Client: Which surface of the target does my nanobody cover?

Consultant: It lies across an acidic, proline-rich loop near the N-terminus and a nearby helix bearing charged and aromatic side chains. The target is a winged helix-turn-helix domain-containing protein from Actinomycetes.

Client: Here is the target sequence: MLPENDDDDVGPHPDIRPGAPTPLYEQVADLIEARVRAGELKVESRLPAERDLRDYYGVAYVTIRRAMEILRERGTVQTVHGRGTFVVRMPRSK

And here is the starting nanobody: QVQLVESGGGLVQAGDSLRLACAASGITSSLKIVGWFRQAPGKEREYIARILISADLTYYADSVKGRYTISRDNAKNTAYLQMNSLKPEDTANYYCAASRRVSESLSESTVKYWGQGTQVTVSS

Consultant: I number each chain sequentially, without an antibody scheme. Every structure and binding outcome here is computed, and nothing is measured. Each candidate is built on and compared with the template, the best design so far.

Client: Does E104Y+S105R leave the affinity intact?

Consultant: No, predicted affinity drops sharply. In the template's CDR3, Glu104 only grazes target Arg54, and Ser105 has no lasting contact. The candidate has no reliable pose, so the contacts cannot explain the loss.

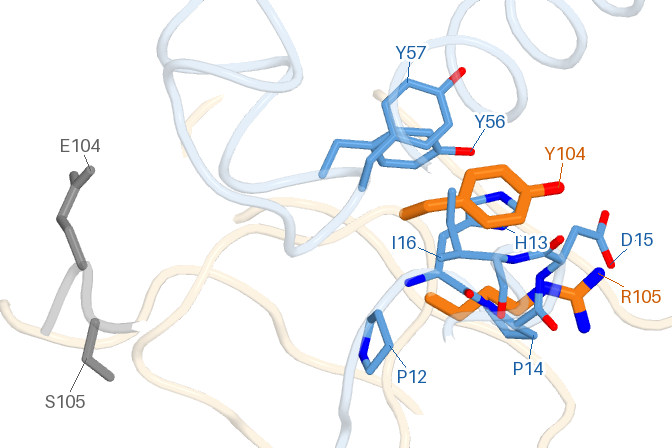
E104Y+S105R overlaid on the template's pose near target Pro12, His13 and Tyr56, with old side chains gray, new ones orange and target residues blue. Throughout, dashed lines are the polar contacts of just the one model drawn; the text goes by what most predictions agree on, which may be fewer bonds.

Client: Would I33M+S99A give a stronger or weaker binder?

Consultant: Much weaker, by prediction. CDR1's Ile33 rests against target Val10, which CDR3's Ser99 just brushes. Flexible methionine may fit less snugly than branched isoleucine, but no dependable complex emerges to show it.

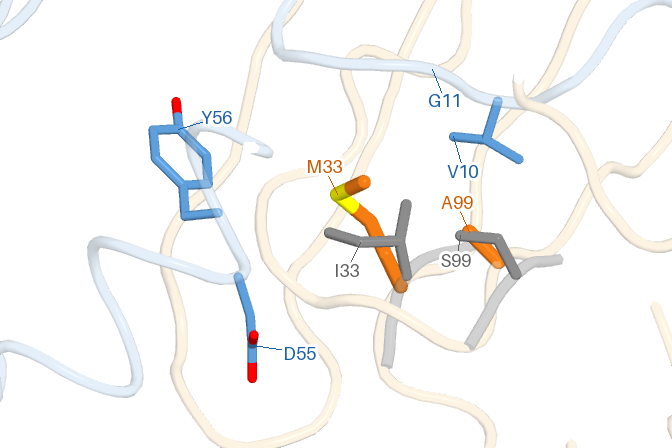
I33M+S99A overlaid on the template's pose beside target Val10, Gly11 and Asp55.

Client: Can S54F+A97I out-bind the template?

Consultant: No, it is predicted to fall far short. CDR2's Ser54 hydrogen-bonds to target Asp52, and CDR3's Ala97 lies at the edge of target Val10. Both replacements are bulkier, and phenylalanine cannot make that bond. Crowding is plausible, though the candidate's placement is uncertain.

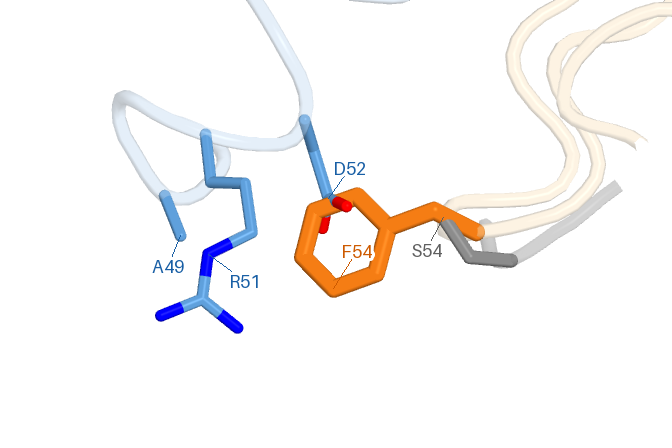
S54F overlaid on the template's pose near target Ala49, Arg51 and Asp52.

Client: Estimate whether I33M+E104Y improves, impairs or maintains binding.

Consultant: It likely impairs it severely. This alters the binder's contact with target Val10 and its glancing approach to target Arg54, and no trustworthy pose results. Each edit has appeared in an earlier loss, but never alone.

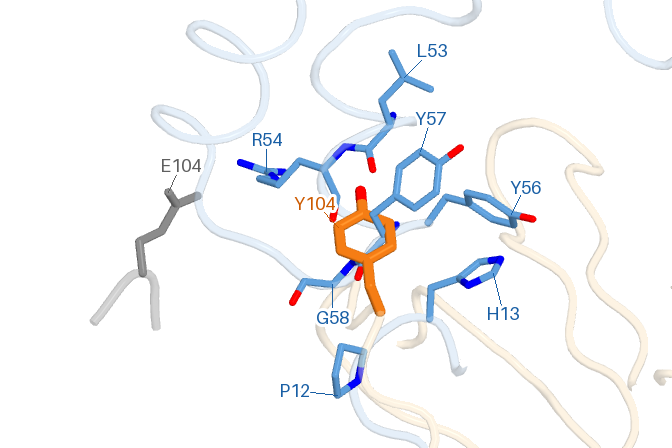
E104Y overlaid on the template's pose near target Arg54, Tyr56 and Tyr57.

Client: Does Y59N+R101N make a better or worse binder?

Consultant: A far worse one, as modelled. CDR2's Tyr59 lies against target His13 and Pro14, while CDR3's Arg101 forms a salt bridge with target Asp55. Asparagine supplies neither a ring nor a charge, which may explain why the candidate finds no convincing position.

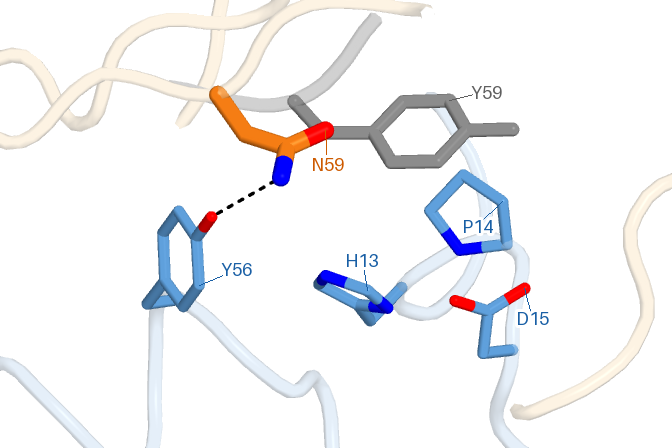
Y59N beside target His13, Pro14 and Asp15.

Client: Would S54W+L57R mature the affinity?

Consultant: No, it heavily erodes predicted affinity. Tryptophan replaces the serine that bonds to target Asp52, and arginine replaces CDR2's Leu57, which sits on target Pro48 and Tyr56. A charge probably suits that nonpolar patch poorly, but the pose is too uncertain to tell.

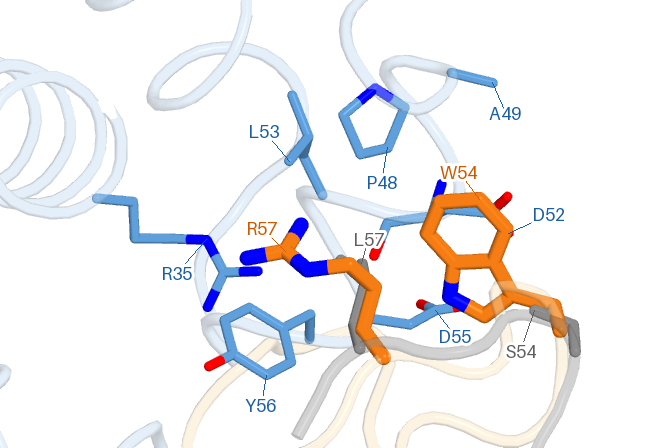
S54W+L57R overlaid on the template's pose near target Pro48, Asp52 and Tyr56.

Client: Does affinity survive L57V+R101H?

Consultant: No, computed affinity plunges. Valine has less reach toward target Pro48 and Tyr56, and short, mostly neutral histidine is a poor substitute in the salt bridge to target Asp55. Either could matter, and there is no credible pose to inspect.

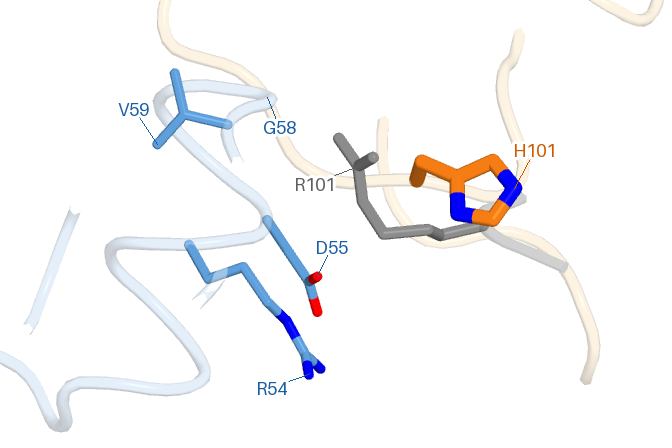
R101H overlaid on the template's pose beside target Arg54 and Asp55.

Client: Is S99A+E104Y stronger or weaker?

Consultant: Neither; it is predicted to be comparable, and the template stays. Both positions previously only skimmed the target. Now Ala99 meets target Asp9 and Val10, and Tyr104 meets target Pro12, Leu24, Gly58 and Val59, without a net gain. Since this pair is tolerated, I suspect I33M and S105R in the earlier losses involving these edits.

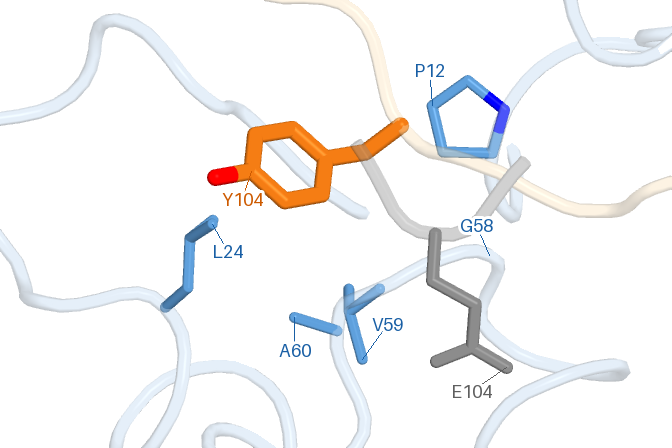
E104Y near target Pro12, Leu24, Gly58 and Val59, with the old binder overlaid on the new pose.

Client: Can S54D+S99Y beat the template?

Consultant: Yes, in the prediction it can, and it becomes the new template. Where Ser99 scarcely reached target Val10, Tyr99 covers Val10 and Gly11 and hydrogen-bonds to the backbone of target Asp55. Binder Asp54 gives up serine's bond to target Asp52, and binder Ile33 leaves target Val10. I infer that the ring drives the gain by linking loop and helix, although the edits arrive together.

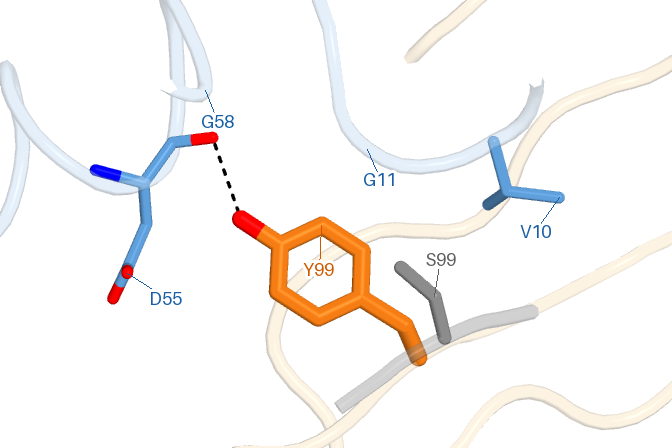
S99Y among target Val10, Gly11, Asp55 and Gly58.

Client: What effect do you estimate for L57W+Y59F?

Consultant: It likely improves binding, so both edits join the template. Leu57 reached target Pro48 and Tyr56; Trp57 keeps those and adds target Arg35, Leu41, Leu47, Leu53 and Tyr57. The broad indole seems to fill a largely hydrophobic hollow. Phe59 lies on target His13 and Pro14 just as tyrosine did. Binder Tyr99 also settles against target Asp55, though binder Asp54 now sits near the like-charged target Asp52.

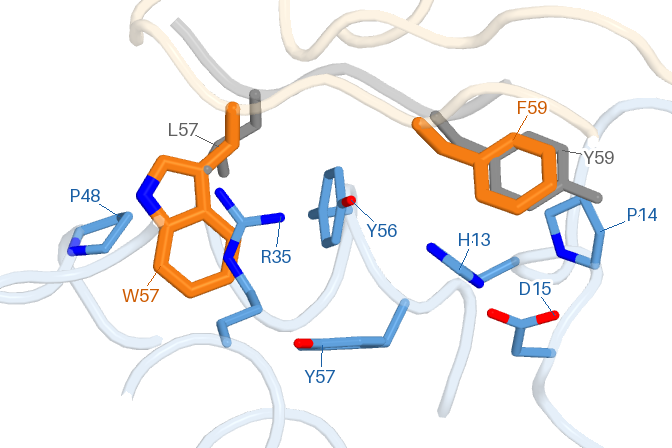
L57W+Y59F with target His13, Pro14, Arg35, Pro48, Tyr56 and Tyr57.

Client: Does E108D+K112R turn it into a better or worse binder?

Consultant: A worse one, by prediction. In CDR3, Glu108 touches target Ala60 and hydrogen-bonds to the backbone of target Tyr61. Asp108 holds neither, probably because it is shorter. Arg112 keeps lysine's contact with target Val10 but loses Asp7. Binder Leu106 gains target Tyr61, while binder Arg50 loses its bond to the target's Val10 backbone. Preserving charge is apparently not enough.

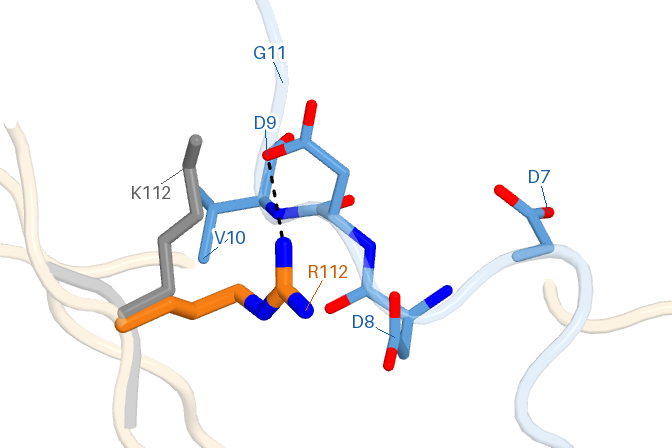
K112R beside target Asp7, Asp8, Asp9 and Val10.

Client: Is Y99F+R101S an affinity-maturing change?

Consultant: No, modelled affinity erodes badly. Phe99 keeps target Val10 but loses Gly11 and Asp55, including the backbone bond. Ser101 hardly reaches target Arg54 or Asp55, so arginine's packing and salt bridge disappear. Binder Lys32 shifts from target Asp55 to a salt bridge with Asp52. Loosening the hold on Asp55 probably costs the most.

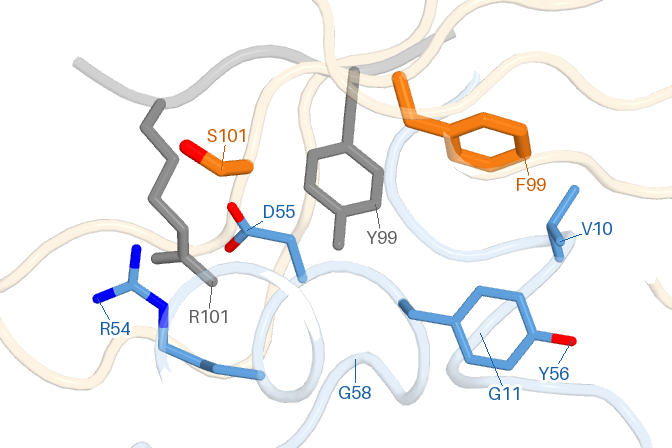
Y99F+R101S near target Val10, Gly11, Arg54 and Asp55.

Client: Does T58I+E108V leave affinity intact?

Consultant: No, predicted affinity drops. CDR2's Thr58 makes backbone hydrogen bonds to target Arg35 and Tyr56, and Ile58 retains only the former. Val108 merely skims target Ala60 and its neighbours, lacking glutamate's bond to Tyr61. Binder Arg50 also loses its bonds to the target's Val10 and Gly11 backbone, so the disturbance appears to spread.

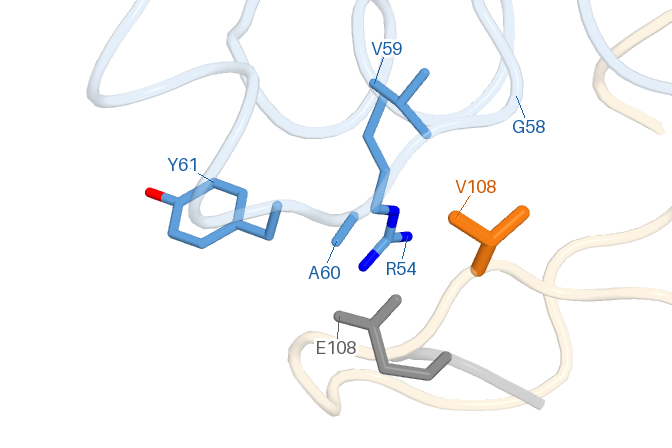
E108V near target Val59, Ala60 and Tyr61.

Client: Would you call Y99I+E108V stronger or weaker?

Consultant: Far weaker, as computed. Ile99 touches only target Val10, giving up Gly11 and Asp55, while Val108 loses target Ala60 and Tyr61. This is a steeper fall than with T58I+E108V, which suggests that a branched aliphatic side chain cannot replace the ring at binder position 99.

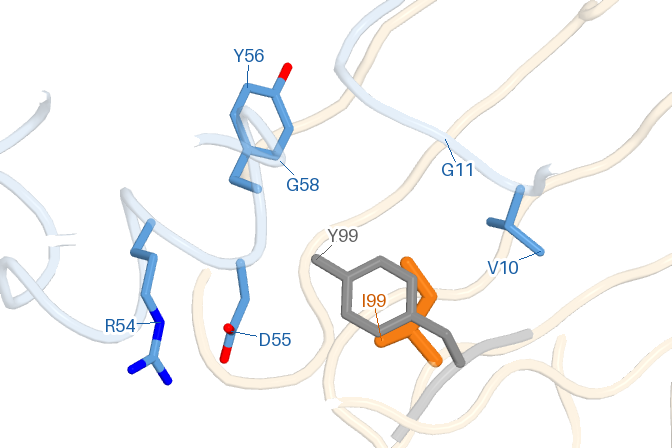
Y99I near target Val10, Gly11 and Asp55.

Client: Can F59K+S107N out-bind the template?

Consultant: No, it is expected to fall far short. Lys59 still touches target His13 and Pro14 and even adds a salt bridge to Asp15, but binder Arg50 loses target His13. CDR3's position 107 makes no stable contact with either side chain. I infer that an exposed ion pair is a poor trade for a flat ring against histidine and proline.

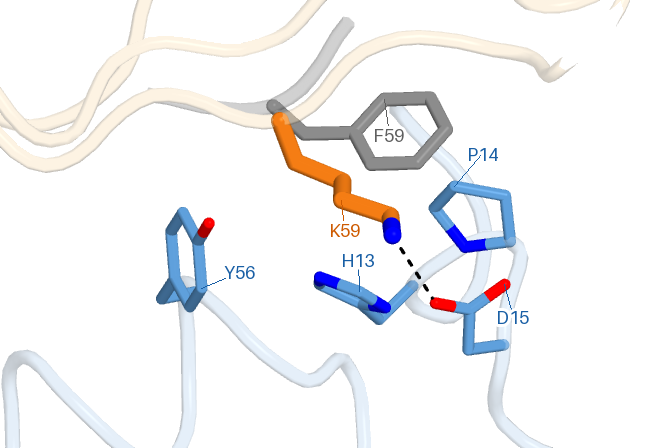
F59K beside target His13, Pro14 and Asp15.

Client: Does F59Y+Y99F improve, impair or maintain binding?

Consultant: It likely maintains it, and the template is unchanged. Tyr59 keeps target His13 and Pro14. Phe99 loses the hydrogen bond but still lies on target Val10, Gly11 and Asp55. The rings therefore seem to matter more than their hydroxyls. That points toward R101S in the loss with Y99F+R101S, and toward L57W in the gain with L57W+Y59F.

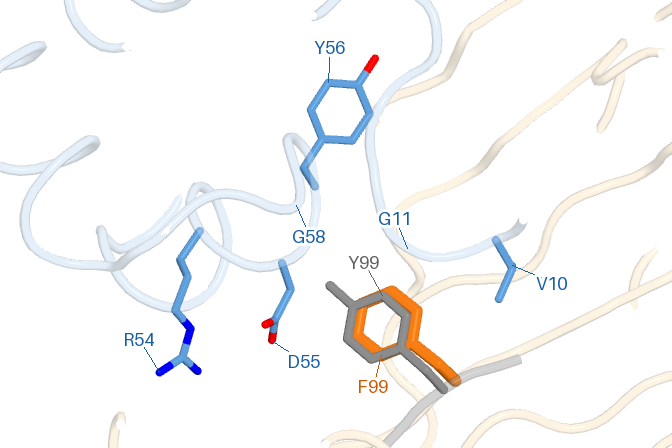
Y99F near target Val10, Gly11 and Asp55.

Client: Does L52I+E104D make a better or worse binder?

Consultant: A much worse one, in the prediction. In CDR2, Ile52 keeps leucine's contacts with target Asp52 and Tyr56 and adds Pro48. Glu104 forms a salt bridge with target Arg54 in this template, which the shorter Asp104 loses. Binder Arg101 also approaches the like-charged target Arg51. The lost bridge may contribute, but an earlier template tolerated Tyr104 alongside Ala99, so isoleucine's branching could matter too.

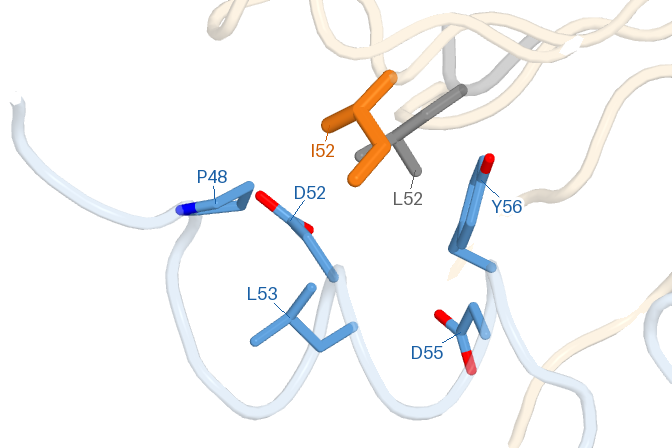
L52I near target Pro48, Asp52 and Tyr56.

Client: Which design is best overall?

Consultant: The one carrying S54D+L57W+Y59F+S99Y. It is predicted to bind far better than the start, with a confidently modelled interface.

Its sequence is: QVQLVESGGGLVQAGDSLRLACAASGITSSLKIVGWFRQAPGKEREYIARILIDADWTFYADSVKGRYTISRDNAKNTAYLQMNSLKPEDTANYYCAAYRRVSESLSESTVKYWGQGTQVTVSS

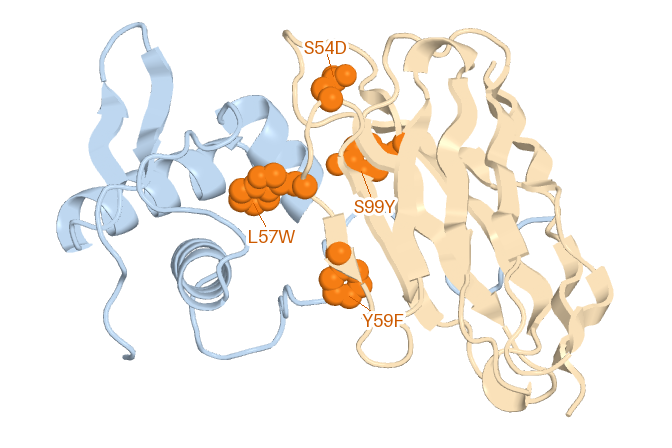
The whole final complex, with the target pale blue, the binder pale orange and side chains that differ from the start as orange spheres.

Client: What does this target want from a binder?

Consultant: The predictions favor aromatic side chains at three binder positions. Tryptophan at 57 fills the hollow around target Leu47, Pro48 and Tyr56. Tyrosine or phenylalanine at 99 spans target Val10, Gly11 and Asp55, and either ring at 59 covers target His13 and Pro14.

Around these, they favor long polar side chains on the binder: Arg101 for target Asp55, Glu104 for target Arg54, Glu108 for the target's Tyr61 backbone, and Lys112 along the acidic loop. Binder Arg50, never edited, bonds to the backbone of both loop and helix. Ile33, Leu52 and Thr58 are best kept, while Asp54 is carried along without clear evidence that it helps.

The predictions disfavor removing the rings at binder positions 59 and 99, shrinking or charging 57, placing bulky aromatics at 54, replacing Arg101 and shortening the glutamates. Because every edit comes in a pair, these single-position preferences remain inferences.